# Shaping a nanobody against a DUF2922 protein

The target was a DUF2922 domain-containing protein from Bacillota.

Target sequence: MAEKRLEMIFKNQLGTTTKITVDDVRDNITGADVQAAMELVINKNIFRTNSGELVEIESARIVATDVTEIIA

Starting nanobody, numbered sequentially along its chain: QVQLQESGGGLVQAGGSLRLSCAASRSIPIIVIRNWYRQPPGMQRELVATIIDSEGTNYADSVKGRFTISRDRARNTVYLQMNSLKPEDTGVYYCNAESVLPGGSEYVEYWGQGTQVTVSS

Structure prediction before any mutation:
């Protein structure tokens, strides 16, 4: 059984990145869903980092881990 | 559909502590922002603390250093640890979640019913 998480990667004002992870992501999540969520985070402007505010979307990915035991 | 339920309010002496909990009835597909608000008697509701997932936190100036927002993903629960309470912290505390519906075009908010916190001098 694969465990999936969404990694949202933002660009900060000074050019570094910030990653925010959302665990337990459902299989039917789409790129449009993720883009809207990241824009909400940017528009709320509630994060302060050492490199300034979150200003744009850098990338996002679904990370899934699947483990198969070979020796039981 | 999703219901938020606050608990942990009550009467406490000034200088004391309380921990509020906000449990969600089910996992929300994309939870971007979770907040605690409070409404003091006769005043407007004000933002107290915000958390995005597990790391992004922000606090009202009046509670910085005394309140801590945190989250237990496994229990779908957000907490507000309130230390060094003052009479001016008295009010109804509400939890709130802001999310995006599948399809990406709809913003939604969820609100709890509120829990009373009373700090006596």
């Amino acid at each position: 059984m694969a465990e999936k998480r969404l990694e949202m990667i933002f660009k900060n004002q000074l050019g570094t990145t910030t990653k925010i992870t959302v665990d337990d992501v459902r299989d039917n999540i789409t790129g449009a869903d993720v883009q809207a969520a990241m824009e909400l985070v940017i528009n709320k402007n509630i994060f302060r980092t050492n490199s300034g505010e979150l200003v744009e979307i850098e990338s996002a990915r679904i990370v899934a881990t699947d483990v198969t035991e070979i020796i039981a | 559909q999703v219901q938020l339920q606050e608990s942990g309010g009550g009467l406490v002496q000034a200088g004391g502590s309380l921990r509020l909990s906000c449990a969600a009835s089910r996992s929300i597909p994309i939870i971007v922002i979770r907040n605690w608000y409070r409404q003091p008697p006769g005043m407007q509701r004000e933002l107290v603390a915000t958390i995005i997932d597990s790391e992004g936190t922000n606090y009202a100036d009046s509670v910085k250093g005394r309140f801590t927002i945190s989250r237990d993903r496994a229990r779908n629960t957000v907490y507000l640890q309130m230390n060094s309470l003052k009479p001016e912290d008295t009010g109804v505390y509400y939890c709130n979640a802001e999310s995006v519906l599948p399809g990406g075009s709809e913003y939604v908010e969820y609100w709890g019913q509120g829990t009373q916190v009373t700090v006596s001098s």

All structures and effects here were computed, not measured, with each effect reflecting how a prediction model rated the interface.

## CDR2 and the target strand

The first mutant was p.Asp53Val/p.Thr57Ile. In the binder's CDR2, Asp53 rested against target Ile20, while Thr57 grazed target Phe47. Predicted binding was essentially unchanged, and the starting design remained the parent sequence. Val53 reached target Ile20 and Val22, but Ile57 found no lasting partner and binder Val32 lost target Val41, so gains and losses may have cancelled.

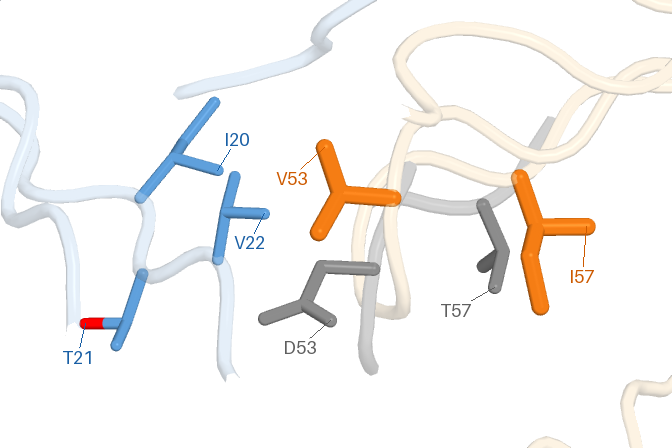
The p.Asp53Val/p.Thr57Ile mutations, with old side chains in gray, new ones in orange, and target Ile20, Thr21 and Val22 in blue. Each close-up shows one of several predicted models, with close polar atoms joined by dashes; the text follows the consensus of the predictions, so the two can differ.

## CDR1, CDR3 and the target helix

Next, p.Ile30Leu/p.Ile33Phe changed CDR1, where Ile30 lay against target Ile29 and Asp33, and Ile33 against target Lys44 and Ile46. The modelled interface improved greatly, and this became the parent sequence. Leu30 made only light contacts, whereas Phe33 settled among target Leu40, Val41, Lys44, Ile46 and Phe47. Its ring plausibly filled that largely hydrophobic patch better, although neither mutation was tested alone.

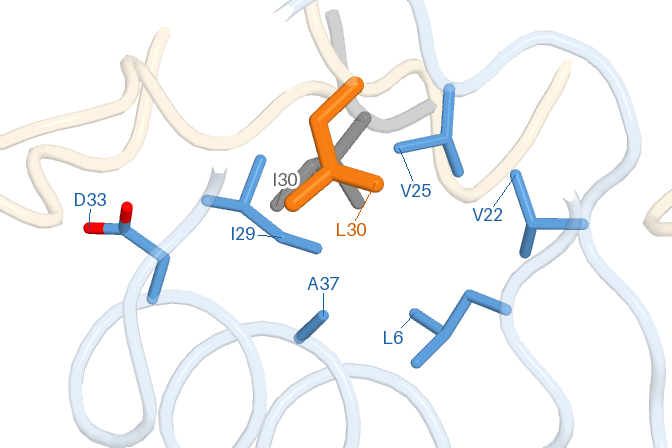
The p.Ile30Leu mutation among target Leu6, Val22, Val25, Ile29, Asp33 and Ala37.

In p.Ser27Val/p.Pro102Leu/p.Tyr107Trp, the outgoing serine hydrogen-bonded to target Arg26, the proline touched target Ile29, and the tyrosine touched target Leu40. Predicted binding stayed about level, and the mutations were dropped. Leu102 broadened its contacts and Trp107 spread along the helix, bonding to the backbone of target Ala36, but Val27 lost the serine's hydrogen bond. More contact did not guarantee a gain.

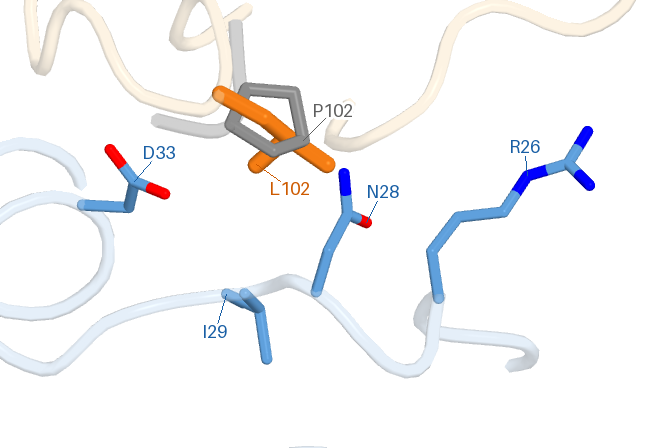
The p.Pro102Leu mutation beside target Arg26, Asn28, Ile29 and Asp33.

The mutant p.Phe33Ile/p.Gly103Lys took the binder's ring out of the patch around target Val41 and replaced a glycine whose backbone bonded to target Asp33. It was predicted to destabilize the complex and was discarded. Ile33 held only target Leu40 and Lys44, and Lys103 had no stable contact; either loss could have been responsible.

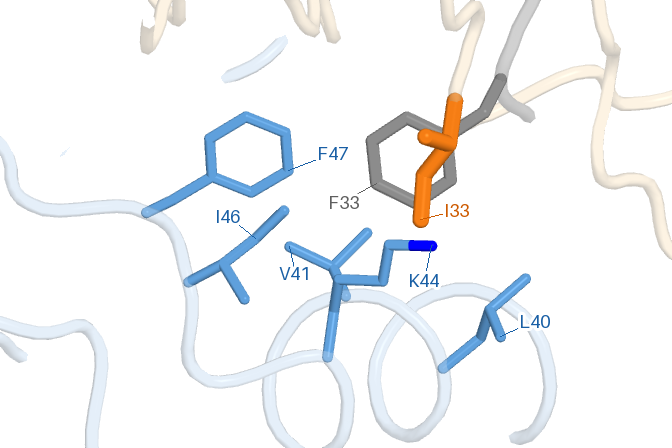
The p.Phe33Ile mutation against target Leu40, Val41, Lys44, Ile46 and Phe47.

With p.Leu30Tyr/p.Arg34His/p.Leu101Lys, three binder positions changed. Leu30 had brushed target residues including Leu6, Val22 and Val25, Arg34 had no regular partner, and Leu101 had skimmed target Asp33. Predicted binding fell sharply, and the parent sequence stayed. The mutant could not be placed reliably on the target, so crowding by the larger tyrosine was only a guess.

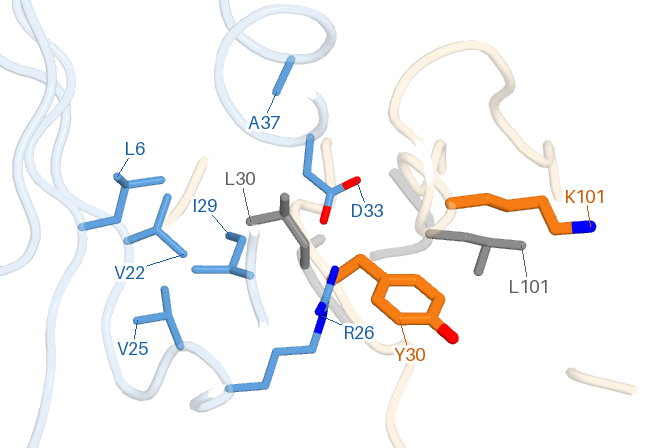
The p.Leu30Tyr/p.Leu101Lys mutations near target Leu6, Val22, Val25, Arg26, Ile29, Asp33 and Ala37.

## Around target Ile20 and Phe47

In p.Ile31Arg/p.Ile52Arg, the first isoleucine had lightly touched target Val22, and the second had leaned on target Ile20 and Phe47. The pair was expected to hurt badly and was not kept. No dependable binding arrangement emerged, perhaps because long, charged arginines suited this nonpolar surface poorly.

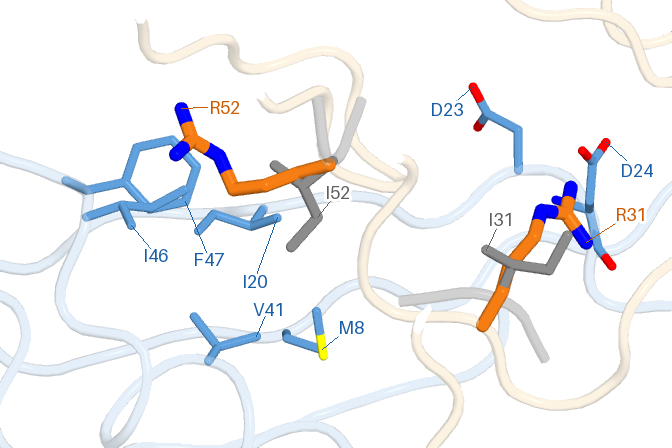
The p.Ile31Arg/p.Ile52Arg mutant laid onto the parent sequence's pose, with target Met8, Ile20, Asp23, Asp24, Val41, Ile46 and Phe47.

Then came p.Gly56Asp/p.Tyr107Phe, at binder positions that grazed target Phe47 and rested on target Leu40, respectively. The modelled interface deteriorated, leaving the parent sequence in place. Phe107 retained its contact, while Asp56 only brushed target Ile20, Thr21 and Phe47. A charge beside hydrophobic residues may have been costly, though the missing tyrosine hydroxyl could also have mattered.

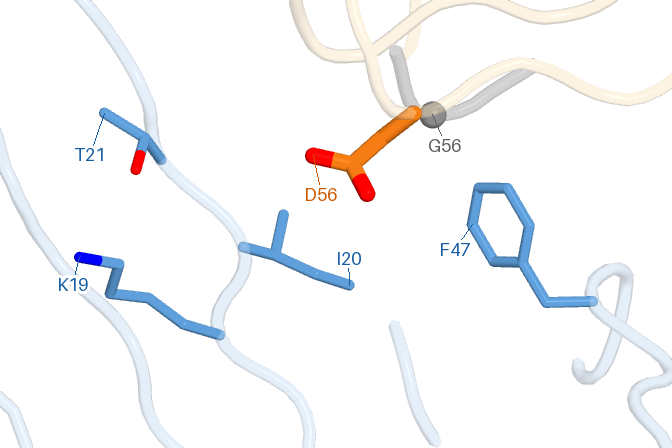
The p.Gly56Asp mutation near target Lys19, Ile20, Thr21 and Phe47.

## The helix from Asp33 to Lys44

The mutant p.Arg34Asn/p.Ser105Ala replaced an arginine without lasting contacts and a serine that hydrogen-bonded to target Asp33. Predicted binding hardly moved, and neither mutation was retained. Ala105 kept a bond from its backbone to target Asp33 and nestled against target Ala32, suggesting that the serine hydroxyl was dispensable.

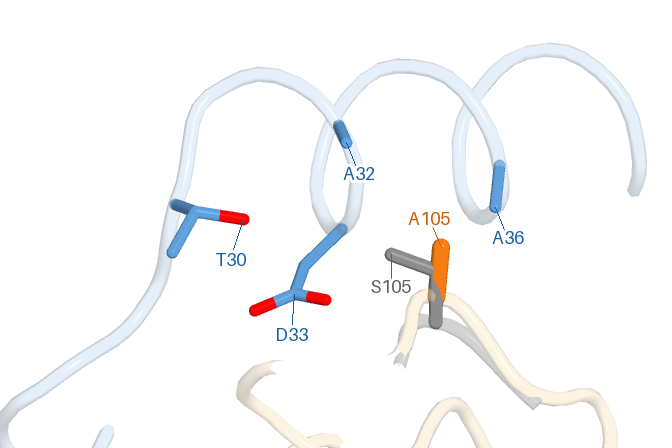
The p.Ser105Ala mutation beside target Thr30, Ala32, Asp33 and Ala36.

All of p.Phe33Met/p.Asn35His/p.Glu98Trp lay around target Lys44: binder Phe33 pressed against it and its hydrophobic neighbors, Asn35 just reached it, and Glu98 formed a salt bridge with it. Predicted binding was greatly reduced, and the mutant was set aside. Trp98 touched target Leu40 and Lys44 but could not pair charges, and Met33 lacked the ring's contacts with target Ile46 and Phe47. Several CDR3 contacts also vanished, so the cause was possibly shared.

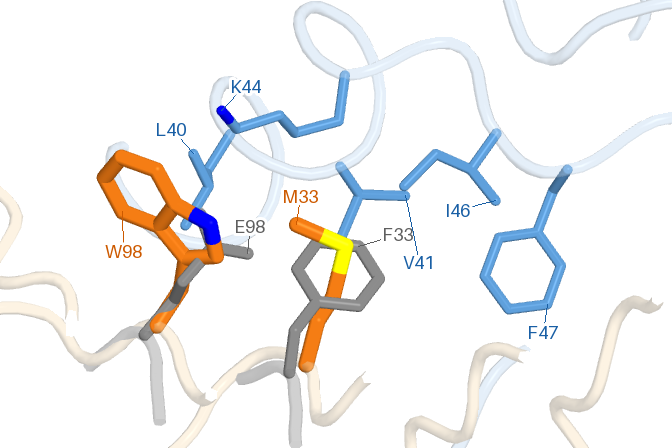
The p.Phe33Met/p.Glu98Trp mutations against target Leu40, Val41, Lys44, Ile46 and Phe47.

## The CDR2 turn

In p.Asp53Asn/p.Gly56Asn, the binder's aspartate had been bonded to the backbone of target Thr21, and the glycine had skimmed target Phe47. The pair was predicted to stabilize the complex and entered the parent sequence. Asn53 kept the hydrogen bond, Asn56 lay against target Ile20 and Phe47, and binder Arg73 gained a salt bridge to target Glu3. Neutral amides may have suited a surface with both hydrophobic and acidic residues.

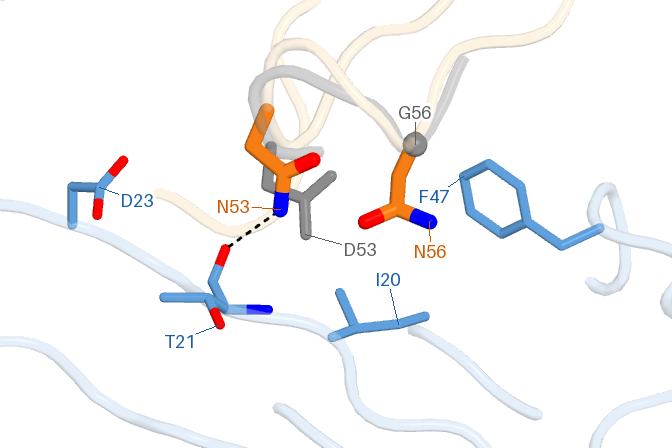
The p.Asp53Asn/p.Gly56Asn mutations beside target Ile20, Thr21, Asp23 and Phe47.

Next, p.Asn53Asp/p.Tyr107Val altered the binder's partners for the target's Thr21 backbone and Leu40. Predicted binding declined, so both mutations were dropped. Both contacts survived, and framework arginines even gained salt bridges to target Asp23, so the contacts offered no clear explanation.

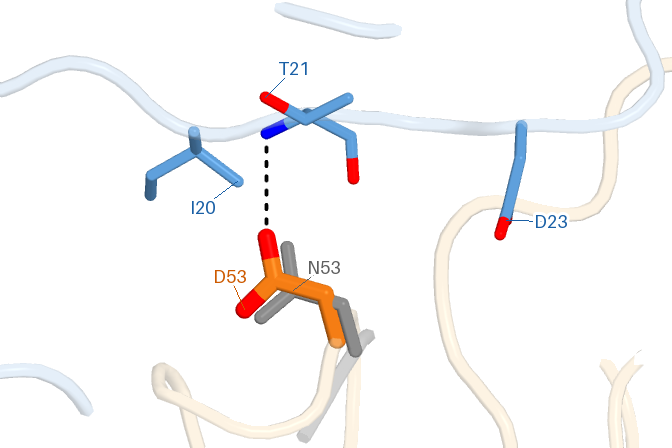
The p.Asn53Asp mutation near target Ile20, Thr21 and Asp23.

The mutant p.Thr50Val/p.Asn56Leu exchanged a threonine touching target Ile46 and an asparagine touching target Ile20 and Phe47. This was expected to hurt and was not carried forward. Those contacts persisted and Val50 added target Lys44, though binder Arg73 lost its bridge to target Glu3. One or both polar side chains may have offered something beyond packing.

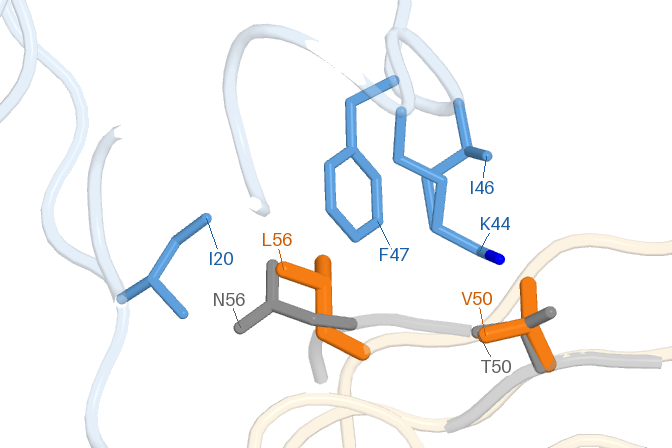
The p.Thr50Val/p.Asn56Leu mutations with target Ile20, Lys44, Ile46 and Phe47.

## The helix face at Ala36 and Ala37

Two binder valines changed in p.Val32Phe/p.Val100Ile: Val32 had sat on target Ala37 and Leu40, and Val100 on target Asp33, Ala36 and Ala37. The modelled interface worsened, and the valines stayed. Ile100 additionally reached target Leu40, but Phe32 had no consistent contact, suggesting that its ring did not fit against the helix.

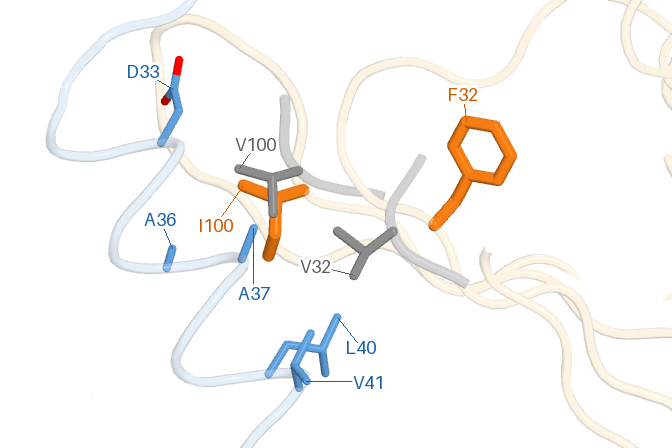
The p.Val32Phe/p.Val100Ile mutations along target Asp33, Ala36, Ala37, Leu40 and Val41.

The mutant p.Asn58Ile/p.Val100Trp replaced an asparagine lying against target Ile46 and the valine over target Ala36 and Ala37. It was predicted to destabilize the complex severely and was rejected. No trustworthy placement was found; tryptophan may have been too bulky for such a close approach.

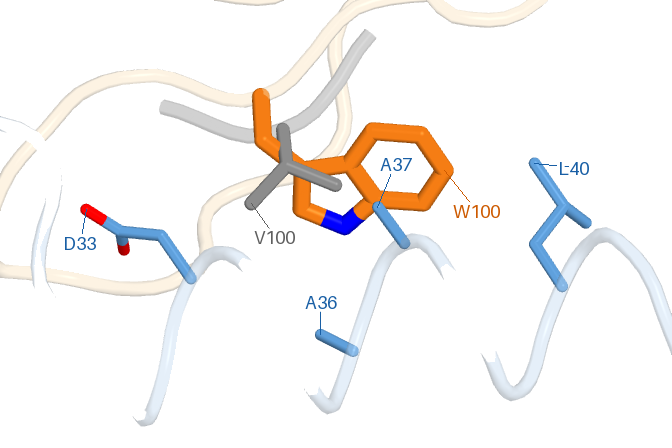
The p.Val100Trp mutation near target Asp33, Ala36, Ala37 and Leu40.

## The CDR2 flanks and CDR3

In p.Ile52Leu/p.Val108Tyr, the isoleucine had contacted target Ile20 and Phe47, while the valine had no persistent partner. Predicted binding was reduced, and the parent sequence stood. Leu52 kept both contacts and Tyr108 made none, but binder Asn56 lost target Ile20, and binder Gly103 lost its bond to target Asp33. Altered side-chain shapes may have nudged the loops.

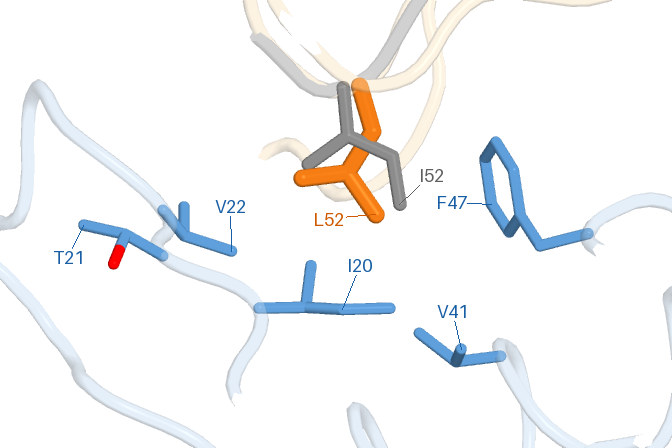
The p.Ile52Leu mutation among target Ile20, Thr21, Val22, Val41 and Phe47.

Then p.Asn58Gly/p.Gly103Ile changed the asparagine on target Ile46 and the glycine bonded to target Asp33. The modelled interface deteriorated markedly, and neither mutation was kept. Gly58 merely brushed target Phe47, Ile103 held nothing steadily, and neighboring contacts disappeared. Both loops had probably loosened.

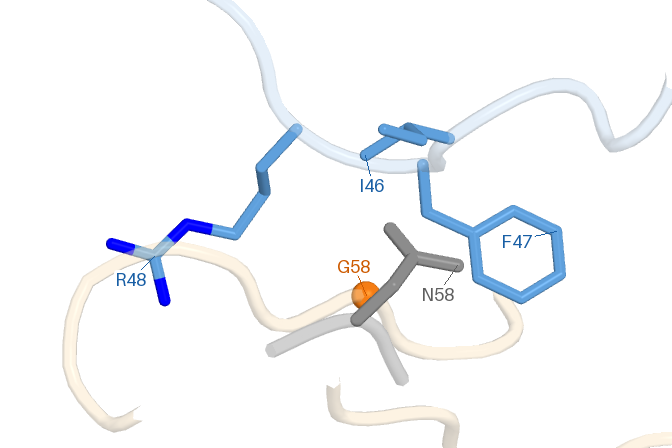
The p.Asn58Gly mutation beside target Ile46, Phe47 and Arg48.

In p.Asn58Glu/p.Gly104Thr/p.Tyr107Pro, the asparagine had rested on target Ile46, the glycine had grazed target Asp33, and the tyrosine had covered target Leu40. Predicted binding improved, and all three mutations were adopted. Glu58 spanned target Ile46 and Phe47, the Thr104 backbone bonded to target Asp33, and Pro107 kept target Leu40. Proline may have stiffened CDR3, but the individual contributions could not be separated.

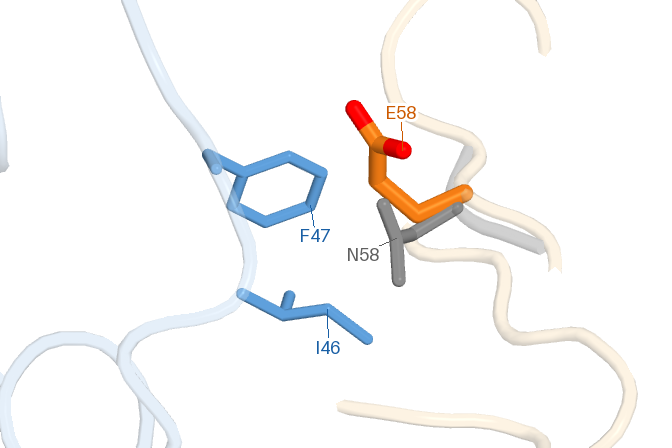
The p.Asn58Glu mutation against target Ile46 and Phe47.

## The whole interface

The best design carried p.Ile30Leu/p.Ile33Phe/p.Asp53Asn/p.Gly56Asn/p.Asn58Glu/p.Gly104Thr/p.Tyr107Pro. Its interface was modelled with confidence, and its predicted binding was far better than at the start.

Final sequence: QVQLQESGGGLVQAGGSLRLSCAASRSIPLIVFRNWYRQPPGMQRELVATIINSENTEYADSVKGRFTISRDRARNTVYLQMNSLKPEDTGVYYCNAESVLPGTSEPVEYWGQGTQVTVSS

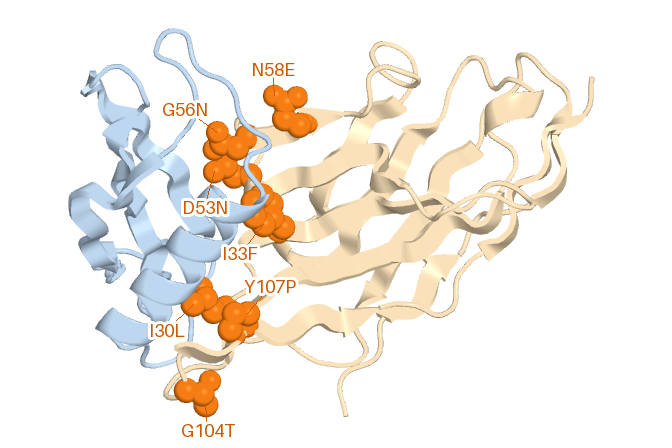
The final complex, with the target pale blue, the binder pale orange and side chains differing from the start as orange spheres.

The predictions favored closely fitted hydrophobic side chains on the binder: Phe33, alongside Leu30, reaching target Val41, Lys44 and Phe47; Ile52 on target Ile20 and Phe47; and compact Val32 and Val100 against the helix. Around these, they favored binder Asn53 bonding to the target Thr21 backbone, Asn56 and Glu58 beside target Phe47, and Glu98 pairing with target Lys44. Framework Arg71 and Arg73 paired with target Asp24, while the backbone of binder residues 103 to 105 held target Asp33.

The predictions disfavored mutants with arginines at binder positions 31 and 52, aromatic bulk at 30, 32 or 100, or any tested replacement for Phe33, Glu98 or Gly103. Because mutations always came in groups, these preferences were inferences, but preserving fit and polar contacts appeared to matter more than adding hydrophobic surface.